Reshaping a nanobody against a DUF2249 protein

The starting design is a 117-residue nanobody that lies against the strands and neighbouring loops of its target, a DUF2249 domain-containing protein from unclassified Gammaproteobacteria. All structures and outcomes here are computed predictions, not measurements, and real binding may differ.

Target sequence: MRAKEITLDACDLEPPEPYELATAALKNLQPGEYVRLLIPRQPRILYPWLAEHSFMATTRRINDELFEIFIWAGHDTDTGSEINHMLK

Starting design: QVQLQESGGGLVQPGGSLRLSCAASGSNIDIKRMGWYRQAPGKQRELVAAISKGLRPSYADSVKGRFTISRDNAKNTVYLQMNSLKPEDTAVYYCTARTSSSNLLYWGQGTQVTVSS

Here is the predicted structure of the unmutated complex.
Amino acid sequence: MRAKEITLDACDLEPPEPYELATAALKNLQPGEYVRLLIPRQPRILYPWLAEHSFMATTRRINDELFEIFIWAGHDTDTGSEINHMLK
Amino acid sequence: QVQLQESGGGLVQPGGSLRLSCAASGSNIDIKRMGWYRQAPGKQRELVAAISKGLRPSYADSVKGRFTISRDNAKNTVYLQMNSLKPEDTAVYYCTARTSSSNLLYWGQGTQVTVSS
Repeated sequence: MRAKEITLDACDLEPPEPYELATAALKNLQPGEYVRLLIPRQPRILYPWLAEHSFMATTRRINDELFEIFIWAGHDTDTGSEINHMLK
Repeated sequence: QVQLQESGGGLVQPGGSLRLSCAASGSNIDIKRMGWYRQAPGKQRELVAAISKGLRPSYADSVKGRFTISRDNAKNTVYLQMNSLKPEDTAVYYCTARTSSSNLLYWGQGTQVTVSS
């Protein structure tokens, strides 16, 4: 996989810290990069923000209290294709 | 910065056990979470287990009941006891850590675990 992962661990953080962490990283996201966000619950306010700012996301459940959210820029179709292939 | 040193990997038969260790070092570090990811050939890295500074563990469903994560805060060392190993547990196992000063995960170089007859 050629895309570069930025792995963020928000599991010990309280709202709104996970949201602030993810949005700050995404504002600085470069071509060919994606974020893997580790979080204890699916974040209700992050998903609308992603859609508003043209980010794509795929969520994978690890267990009942732990999720991974893969996030990439919608216009970065090469990165998106690599992530979708990786997660098949 | 944080340096992570894994040990304990190897070759084992199905049903066997291994114990992985990982020591974190660096000046003036406060490690909030430590954990283990694994990557099998042709697959992406997946979380296996993680443990907070308060010693609360979390496990992927695929390893619950077989693997036990533990941590020695005084040594900044995390352990993974792997029992009842299966061929599908074969992977490179990576130690991870998150500090109080950064939300990025630090990664070790990995240690190979091979479960084969």

Numbering runs sequentially along each chain, not by an antibody scheme. The binder's CDR3 loop lines up with a target strand, Asn103 and Leu105 making backbone hydrogen bonds to the target's Asp9 and Thr7, while Leu104 rests on the target's Leu8. The binder's Arg33, in CDR1, forms a salt bridge with target Asp9, and its Arg98 pairs with target Asp9 and Asp12. In CDR2, Ser58 and Tyr59 hydrogen-bond to target Asn63, and the framework reaches target residues including Arg36, Leu66 and Met86. Each mutant is compared with the parent sequence, meaning the best design so far.

With glutamate in place of Leu104 in CDR3, predicted binding rises. The leucine touches only the target's Leu8, whereas glutamate lies against Ile6 as well. Its methylene groups may supply the packing while the charged tip stays in water. The binder's Arg33 loses its packing on target Asp9, but Glu104 is carried forward.

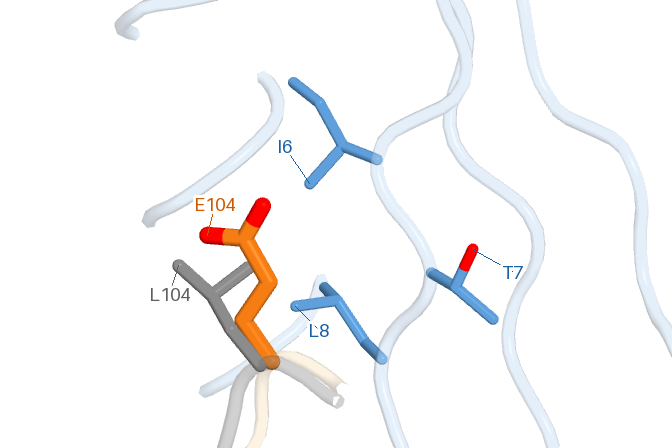
Glutamate in place of Leu104 beside target Ile6, Thr7 and Leu8, with the old side chain gray, the new one orange and the target's residues blue. In every panel, a dashed line is a polar contact in that particular model; some don't hold up in repeat predictions, and the text doesn't count them.

With tyrosine in place of Asn103, the binder is expected to bind more tightly. The backbone pairing with target Asp9 survives, and although asparagine's additional hydrogen bond to that backbone goes, the ring covers target Leu13 as well as Leu21. A broad aromatic face plausibly suits these leucines better than a small amide does. Elsewhere, binder Arg33 and Leu47 gain packing on target Asp9 and Leu38, and binder Tyr37 loses a hydrogen bond to target Glu68. Tyr103 joins the parent sequence.

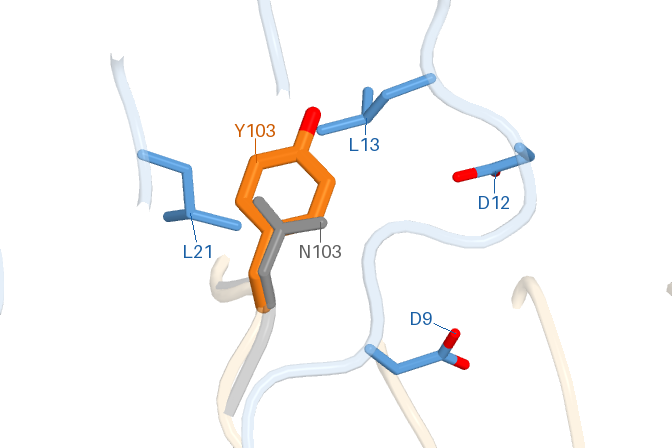
Tyrosine in place of Asn103, with target Asp9, Asp12, Leu13 and Leu21.

With aspartate in place of Glu104, affinity will probably decrease sharply. The charge is the same, but the side chain is one methylene shorter, and it only grazes target Ile6, Thr7 and Leu8 where glutamate rests on Ile6. This suggests that glutamate is useful for its reach, and that negative charge alone is not enough. Glu104 stays.

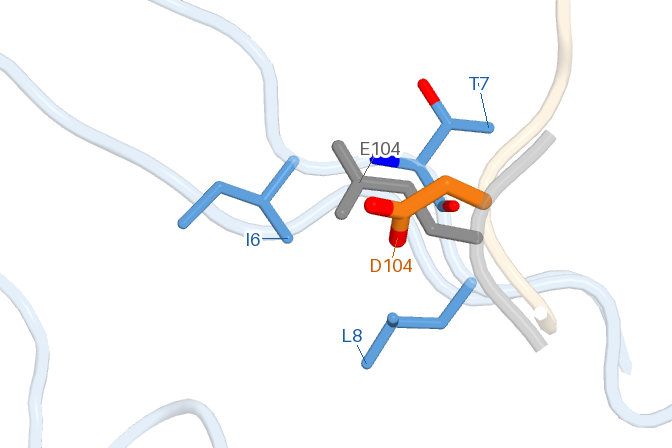
Aspartate in place of Glu104, with target Ile6, Thr7 and Leu8.

The binder bearing lysine in place of Arg56, asparagine in place of Tyr103 and phenylalanine in place of Glu104 is predicted to stick far worse than the parent sequence. In CDR2, Lys56 gains a salt bridge to target Glu65 where arginine has no stable partner, and Phe104 touches target Ile6 and Leu8. However, Asn103 gives up target Leu13, and binder Leu47 leaves target Leu38. Losing the tyrosine probably contributes, but the effects cannot be separated, and none of these replacements is kept.

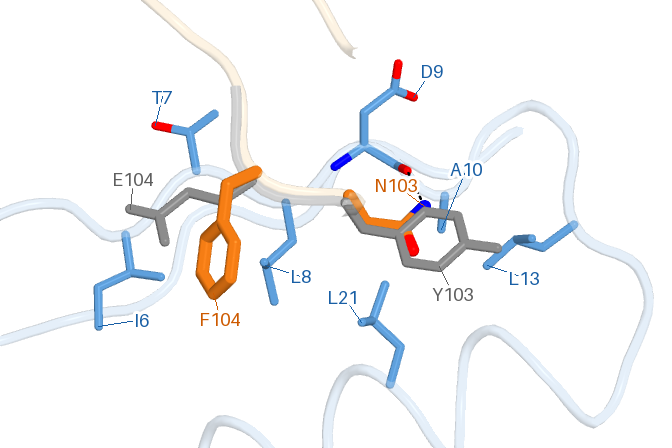
Asparagine in place of Tyr103 and phenylalanine in place of Glu104, with target residues including Ile6, Leu8, Asp9, Leu13 and Leu21.

Modelled with the target, the mutant with phenylalanine in place of Tyr59 seems a weaker binder. Only a hydroxyl is removed, yet this CDR2 position loses its backbone hydrogen bond to target Asn63, and neighbouring Ser58 lets go of Asn63 too. Binder Arg33 and Gln44 lose contacts with target Cys11 and Arg36, while binder Ser52 and Tyr37 gain contacts with target Asp12 and Leu38. Such scattered changes suggest that the whole binder shifts. The replacement is dropped.

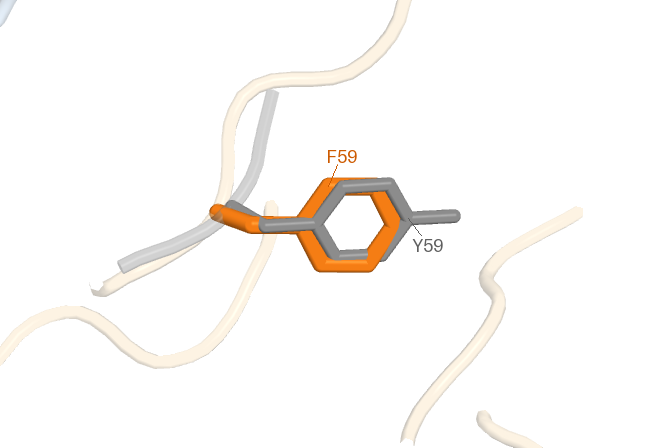
Phenylalanine in place of Tyr59, with the old binder laid onto the new pose and no target residue near enough to be drawn.

With threonine in place of Glu104, the modelled interaction loses strength against the parent sequence. Threonine gives up the packing on target Ile6 and merely brushes Thr7 and Leu8, and binder Leu47 loses target Leu38. Like aspartate, it appears too short for this site, so glutamate remains.

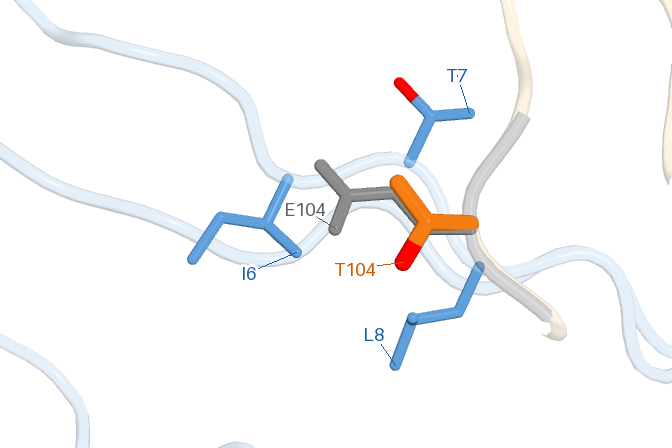
Threonine in place of Glu104, with target Ile6, Thr7 and Leu8.

Given tyrosine in place of Arg33, predicted binding drops steeply. Arginine lies against target Asp9 and Cys11 and pairs its positive charge with Asp9, which a neutral ring cannot do. The mutant cannot be placed reliably on the target, so the lost salt bridge is a likely explanation drawn from the parent sequence alone. Arg33 is retained.

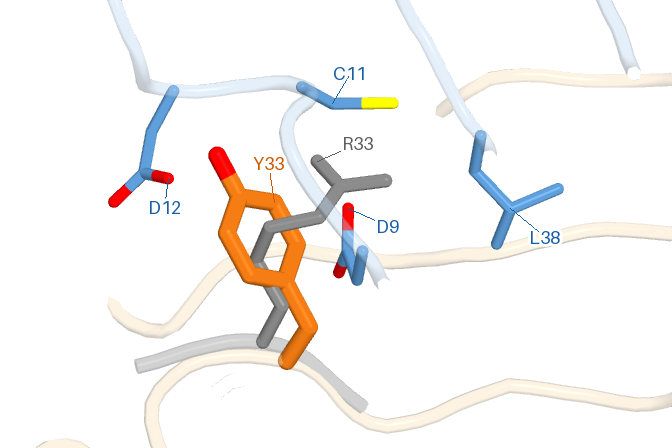
Tyrosine in place of Arg33, with target Asp9, Cys11, Asp12 and Leu38.

With proline in place of Glu104, the binder is expected to bind much less tightly. Proline still touches target Ile6, so that contact is not sufficient by itself. The losses appear farther away, where binder Arg33, Gln44 and Ser58 give up contacts with target Cys11, Arg36 and Asn63, respectively. A rigid ring in the middle of the paired CDR3 segment may alter how the rest of the nanobody sits. The mutant is set aside.

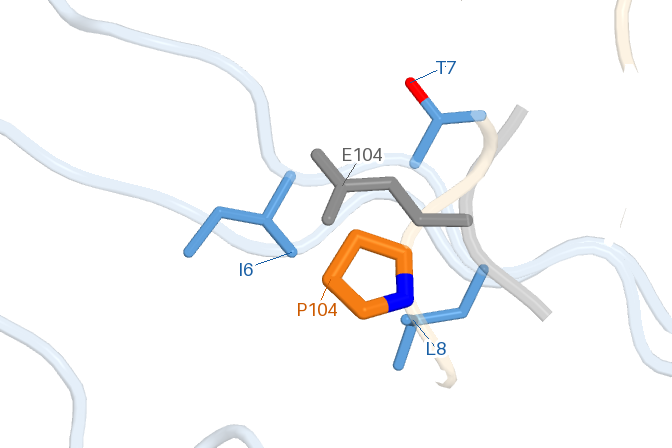
Proline in place of Glu104, with target Ile6, Thr7 and Leu8.

With phenylalanine in place of Leu105, affinity will probably decrease greatly. The ring keeps leucine's packing on target Thr7 and Asp9 and adds Leu38, but the backbone hydrogen bond to Thr7 disappears. Binder Leu47 loses target Leu38, Gln44 loses its bond to target Arg36, and Arg98 trades a hydrogen bond to the backbone of target Asp9 for a salt bridge. The extra bulk seems to pry the paired backbones apart, and Leu105 stays.

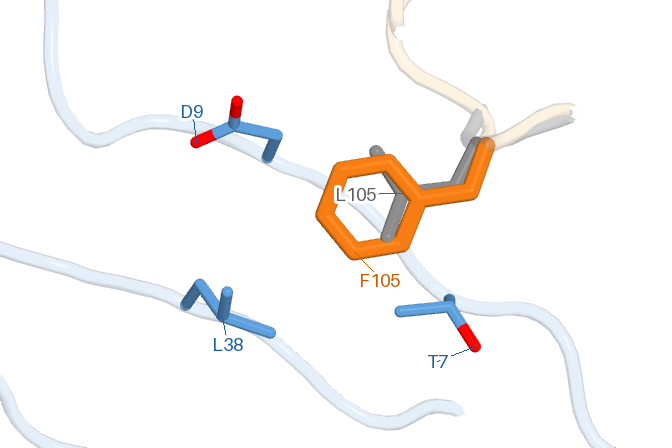
Phenylalanine in place of Leu105, with target Thr7, Asp9 and Leu38.

The binder bearing asparagine in place of Ser58, glycine in place of Tyr59 and threonine in place of Arg98 is predicted to stick better than the parent sequence. Asn58 keeps the hydrogen bond to target Asn63 and adds packing on Leu66, while Gly59 preserves the backbone bond to Asn63 without a side chain. In CDR3, Thr98 hardly reaches target Asp9 and surrenders arginine's salt bridge to Asp12, but binder Arg33 now engages Asp12 as well as Asp9. Binder Gln44 loses its bond to target Arg36, and Leu105 its packing on target Asp9. The gain could come from a closer CDR2 fit or from less crowding of positive charge around the aspartates, but no replacement is tested alone. All three enter the parent sequence.

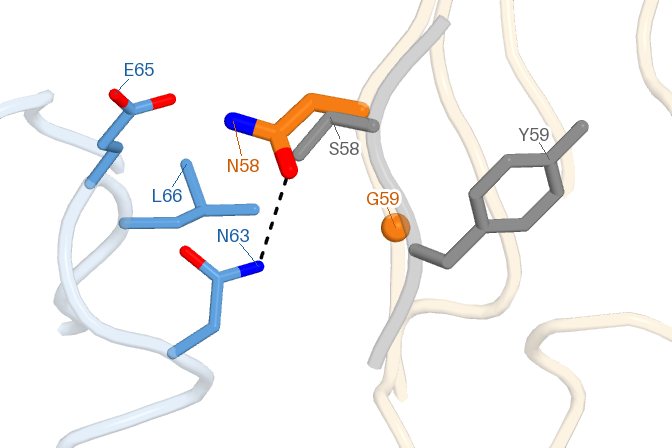
Asparagine in place of Ser58 and glycine in place of Tyr59, with target Asn63, Glu65 and Leu66.

Modelled in the complex, the mutant with serine in place of Leu105 appears to be a weaker binder. Both residues pack against target Thr7 and bond to its backbone, so the contacts do not explain the difference. A small polar side chain may simply bury less nonpolar surface. Leucine is kept.

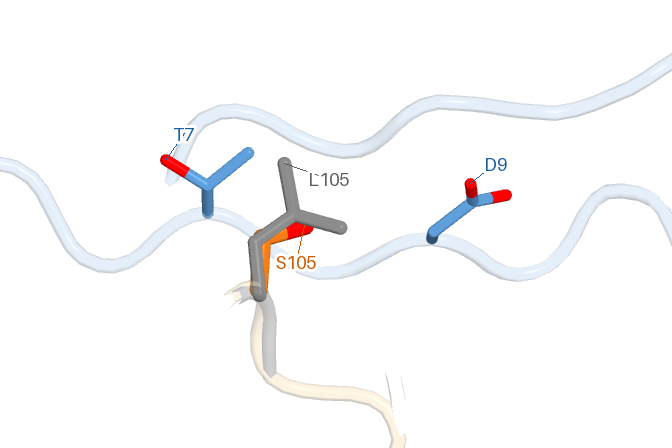
Serine in place of Leu105, with target Thr7 and Asp9.

With aspartate in place of Glu104, now in the updated parent sequence, the computed interaction loses much of its strength. Glutamate here rests on both Ile6 and Leu8 of the target, and aspartate only skims that strand. The apparent need for length persists despite the changes elsewhere, and aspartate is again discarded.

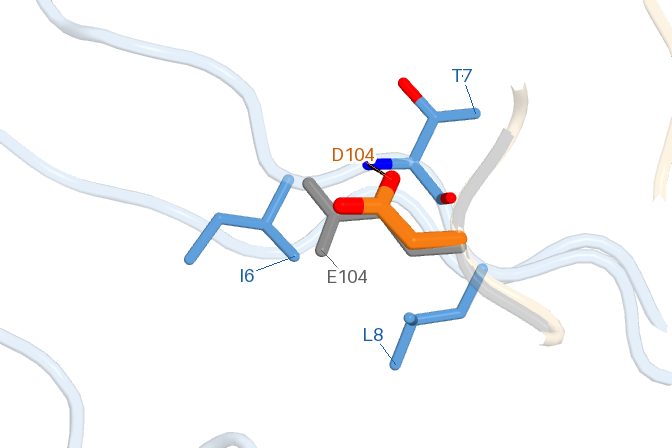
Aspartate in place of Glu104, beside target Ile6, Thr7 and Leu8.

Given threonine in place of Glu104, predicted binding drops a long way. The packing on target Ile6 and Leu8 dwindles to glancing contact with Thr7 and Leu8. The penalty is larger than before, perhaps because glutamate now has more packing to lose, which shows how the cost of a replacement can depend on its background. The parent sequence stands.

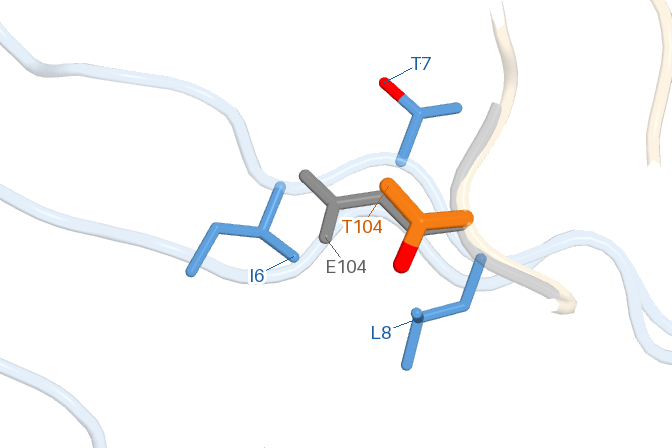
Threonine in place of Glu104, beside target Ile6, Thr7 and Leu8.

With proline in place of Tyr103, the binder is expected to bind less tightly. The backbone bond to target Asp9 remains, presumably through the carbonyl, since proline has no amide hydrogen to donate. Target Leu21 is still covered, but Leu13 is not, and binder Asn58 loses its hydrogen bond to target Asn63. As with asparagine, falling short of Leu13 seems costly, so Tyr103 stays.

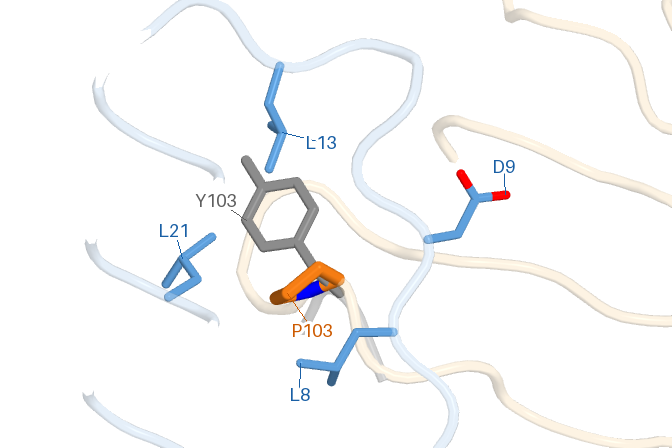
Proline in place of Tyr103, with target Leu8, Asp9, Leu13 and Leu21.

With glutamine in place of Leu105, affinity will probably decrease markedly. The local contacts with target Thr7 hold, but binder Arg33 loses its salt bridge to target Asp12, and binder Leu47 and Glu104 come away from target Leu38 and Ile6. New hydrogen bonds from binder Tyr37, Gln44 and Thr98 to target Glu68, Arg60 and Asp9 evidently do not compensate. A polar amide here may unsettle the surrounding fit, and it is not kept.

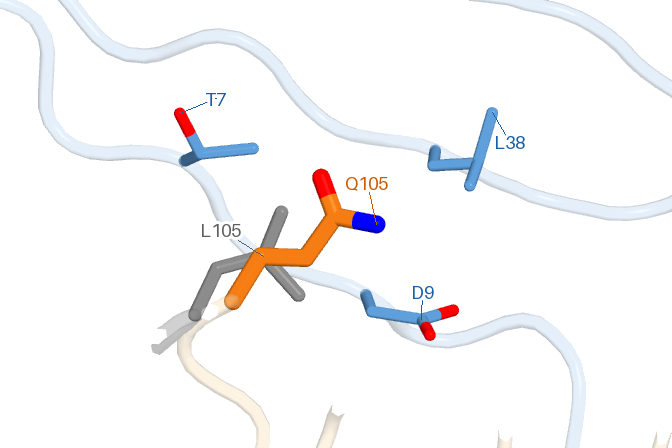
Glutamine in place of Leu105, with target Thr7, Asp9 and Leu38.

The mutant with tyrosine in place of Ser52, serine in place of Gly59 and phenylalanine in place of Tyr103 seems, when modelled, a far weaker binder. It has no dependable position on the target from which to read new contacts. In the parent sequence, Ser52 just reaches target Asp12, Gly59 bonds to target Asn63, and Tyr103 covers target Leu13 and Leu21. Added bulk in CDR2, lost glycine flexibility or the missing hydroxyl at 103 could each matter. None of the three is carried forward.

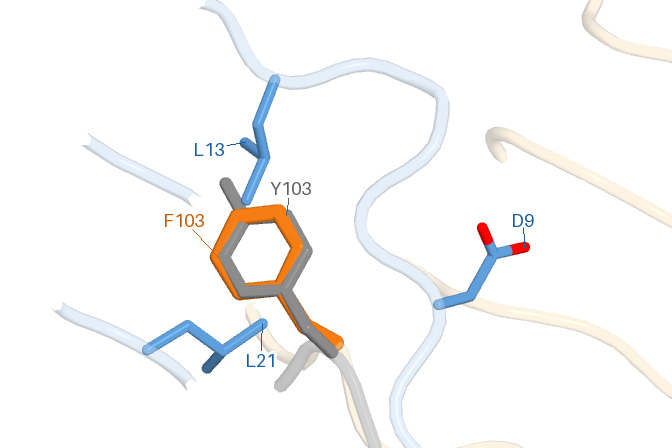
Phenylalanine in place of Tyr103, with target Asp9, Leu13 and Leu21.

With lysine in place of Leu105, the predicted interaction loses a great deal of strength. Leucine sits against target Thr7 and bonds to its backbone, whereas the mutant finds no convincing binding arrangement. Drawing a charged group out of water into this snug site is a plausible cost, even with target Asp9 nearby. Leucine remains.

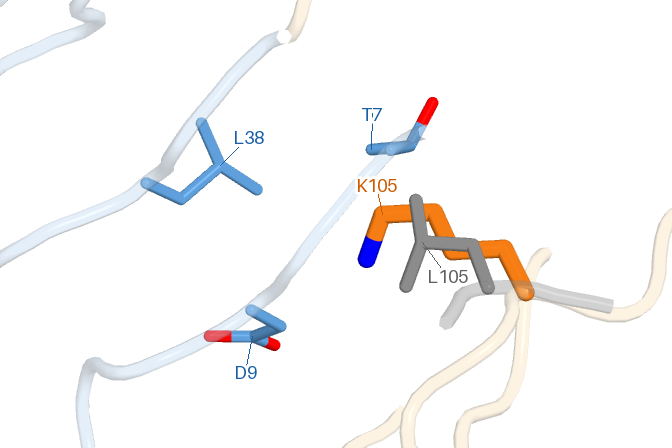
Lysine in place of Leu105, with target Thr7, Asp9 and Leu38.

Given glutamate in place of Arg33, predicted binding falls heavily. Arginine now bridges target Asp9 and Asp12 and lies against Cys11. The mutant's placement is too uncertain to interpret, but reversing the charge would be expected to turn attraction into repulsion. Arg33 is kept.

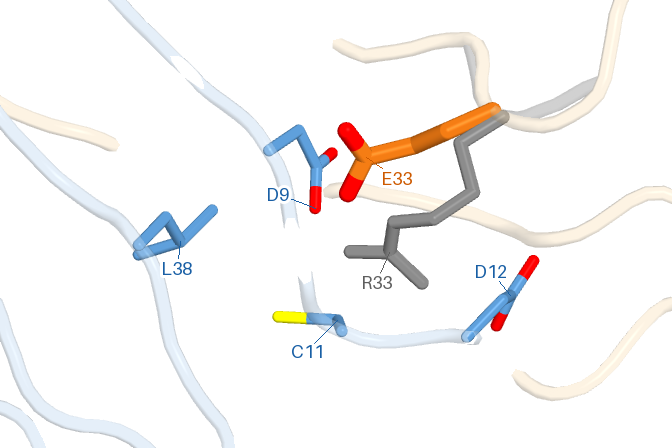
Glutamate in place of Arg33, with the mutant laid onto the earlier design's pose beside target Asp9, Cys11, Asp12 and Leu38.

The binder bearing tyrosine in place of Asn58, asparagine in place of Tyr103 and leucine in place of Glu104 is predicted to stick far worse than the parent sequence. No trustworthy complex emerges. The CDR3 replacements undo those that brought in target Leu13 and Ile6, and a bulky ring takes over where Asn58 meets target Asn63 and Leu66. Both patches may suffer, though the blame cannot be divided, and the mutant is discarded.

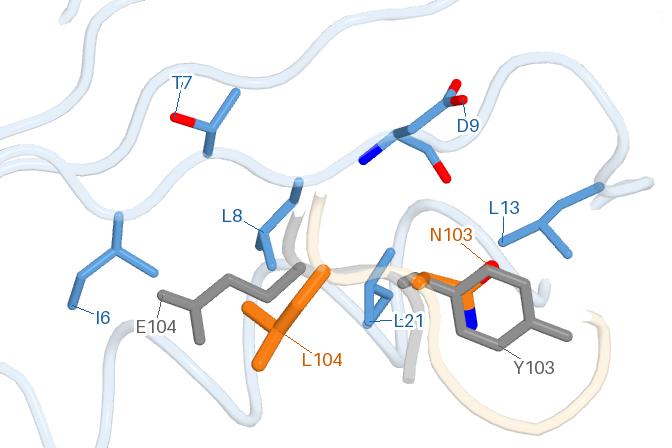
Asparagine in place of Tyr103 and leucine in place of Glu104, with target residues including Ile6, Leu8, Asp9, Leu13 and Leu21.

The best design overall carries Asn58, Gly59, Thr98, Tyr103 and Glu104. It is predicted to bind far better than the starting design, and its interface is modelled with confidence.

Final design: QVQLQESGGGLVQPGGSLRLSCAASGSNIDIKRMGWYRQAPGKQRELVAAISKGLRPNGADSVKGRFTISRDNAKNTVYLQMNSLKPEDTAVYYCTATTSSSYELYWGQGTQVTVSS

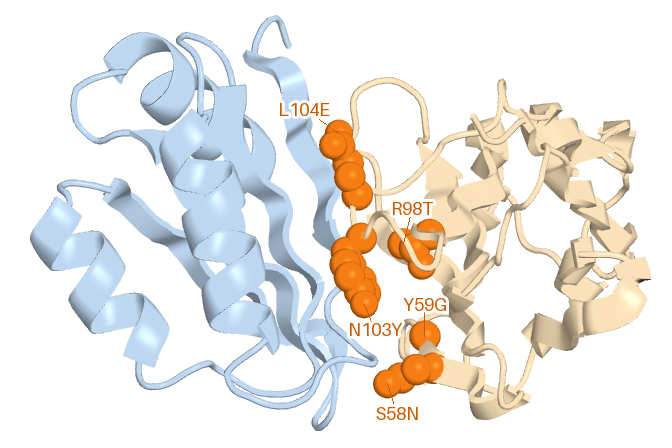
The whole final complex, with the target pale blue, the binder pale orange and the side chains that differ from the start as orange spheres.

For this target, the predictions favor a CDR3 whose backbone pairs with target Thr7 and Asp9, supported by well-fitted side chains. These are tyrosine at binder position 103 to span target Leu13 and Leu21, a long, flexible glutamate at 104 to lie along target Ile6 and Leu8, and a medium-sized, nonpolar leucine at 105 against target Thr7. They also favor arginine at binder position 33, facing target Asp9 and Asp12. Asn58 and Gly59, which hold target Asn63, are supported only as a set with Thr98. The framework completes the surface, with Leu47 on target Leu38, Ile62 and Leu66, Trp107 on target Thr7, and Gln44 and Arg45 at target Met86 and Arg36.

In the binder, the predictions argue against short side chains or proline at 104, residues at 103 too small to reach target Leu13, aromatic, polar or charged replacements at 105, and removing or reversing the charge at 33. They give little reward for a new contact when it comes at the expense of the backbone pairing or the packing around it.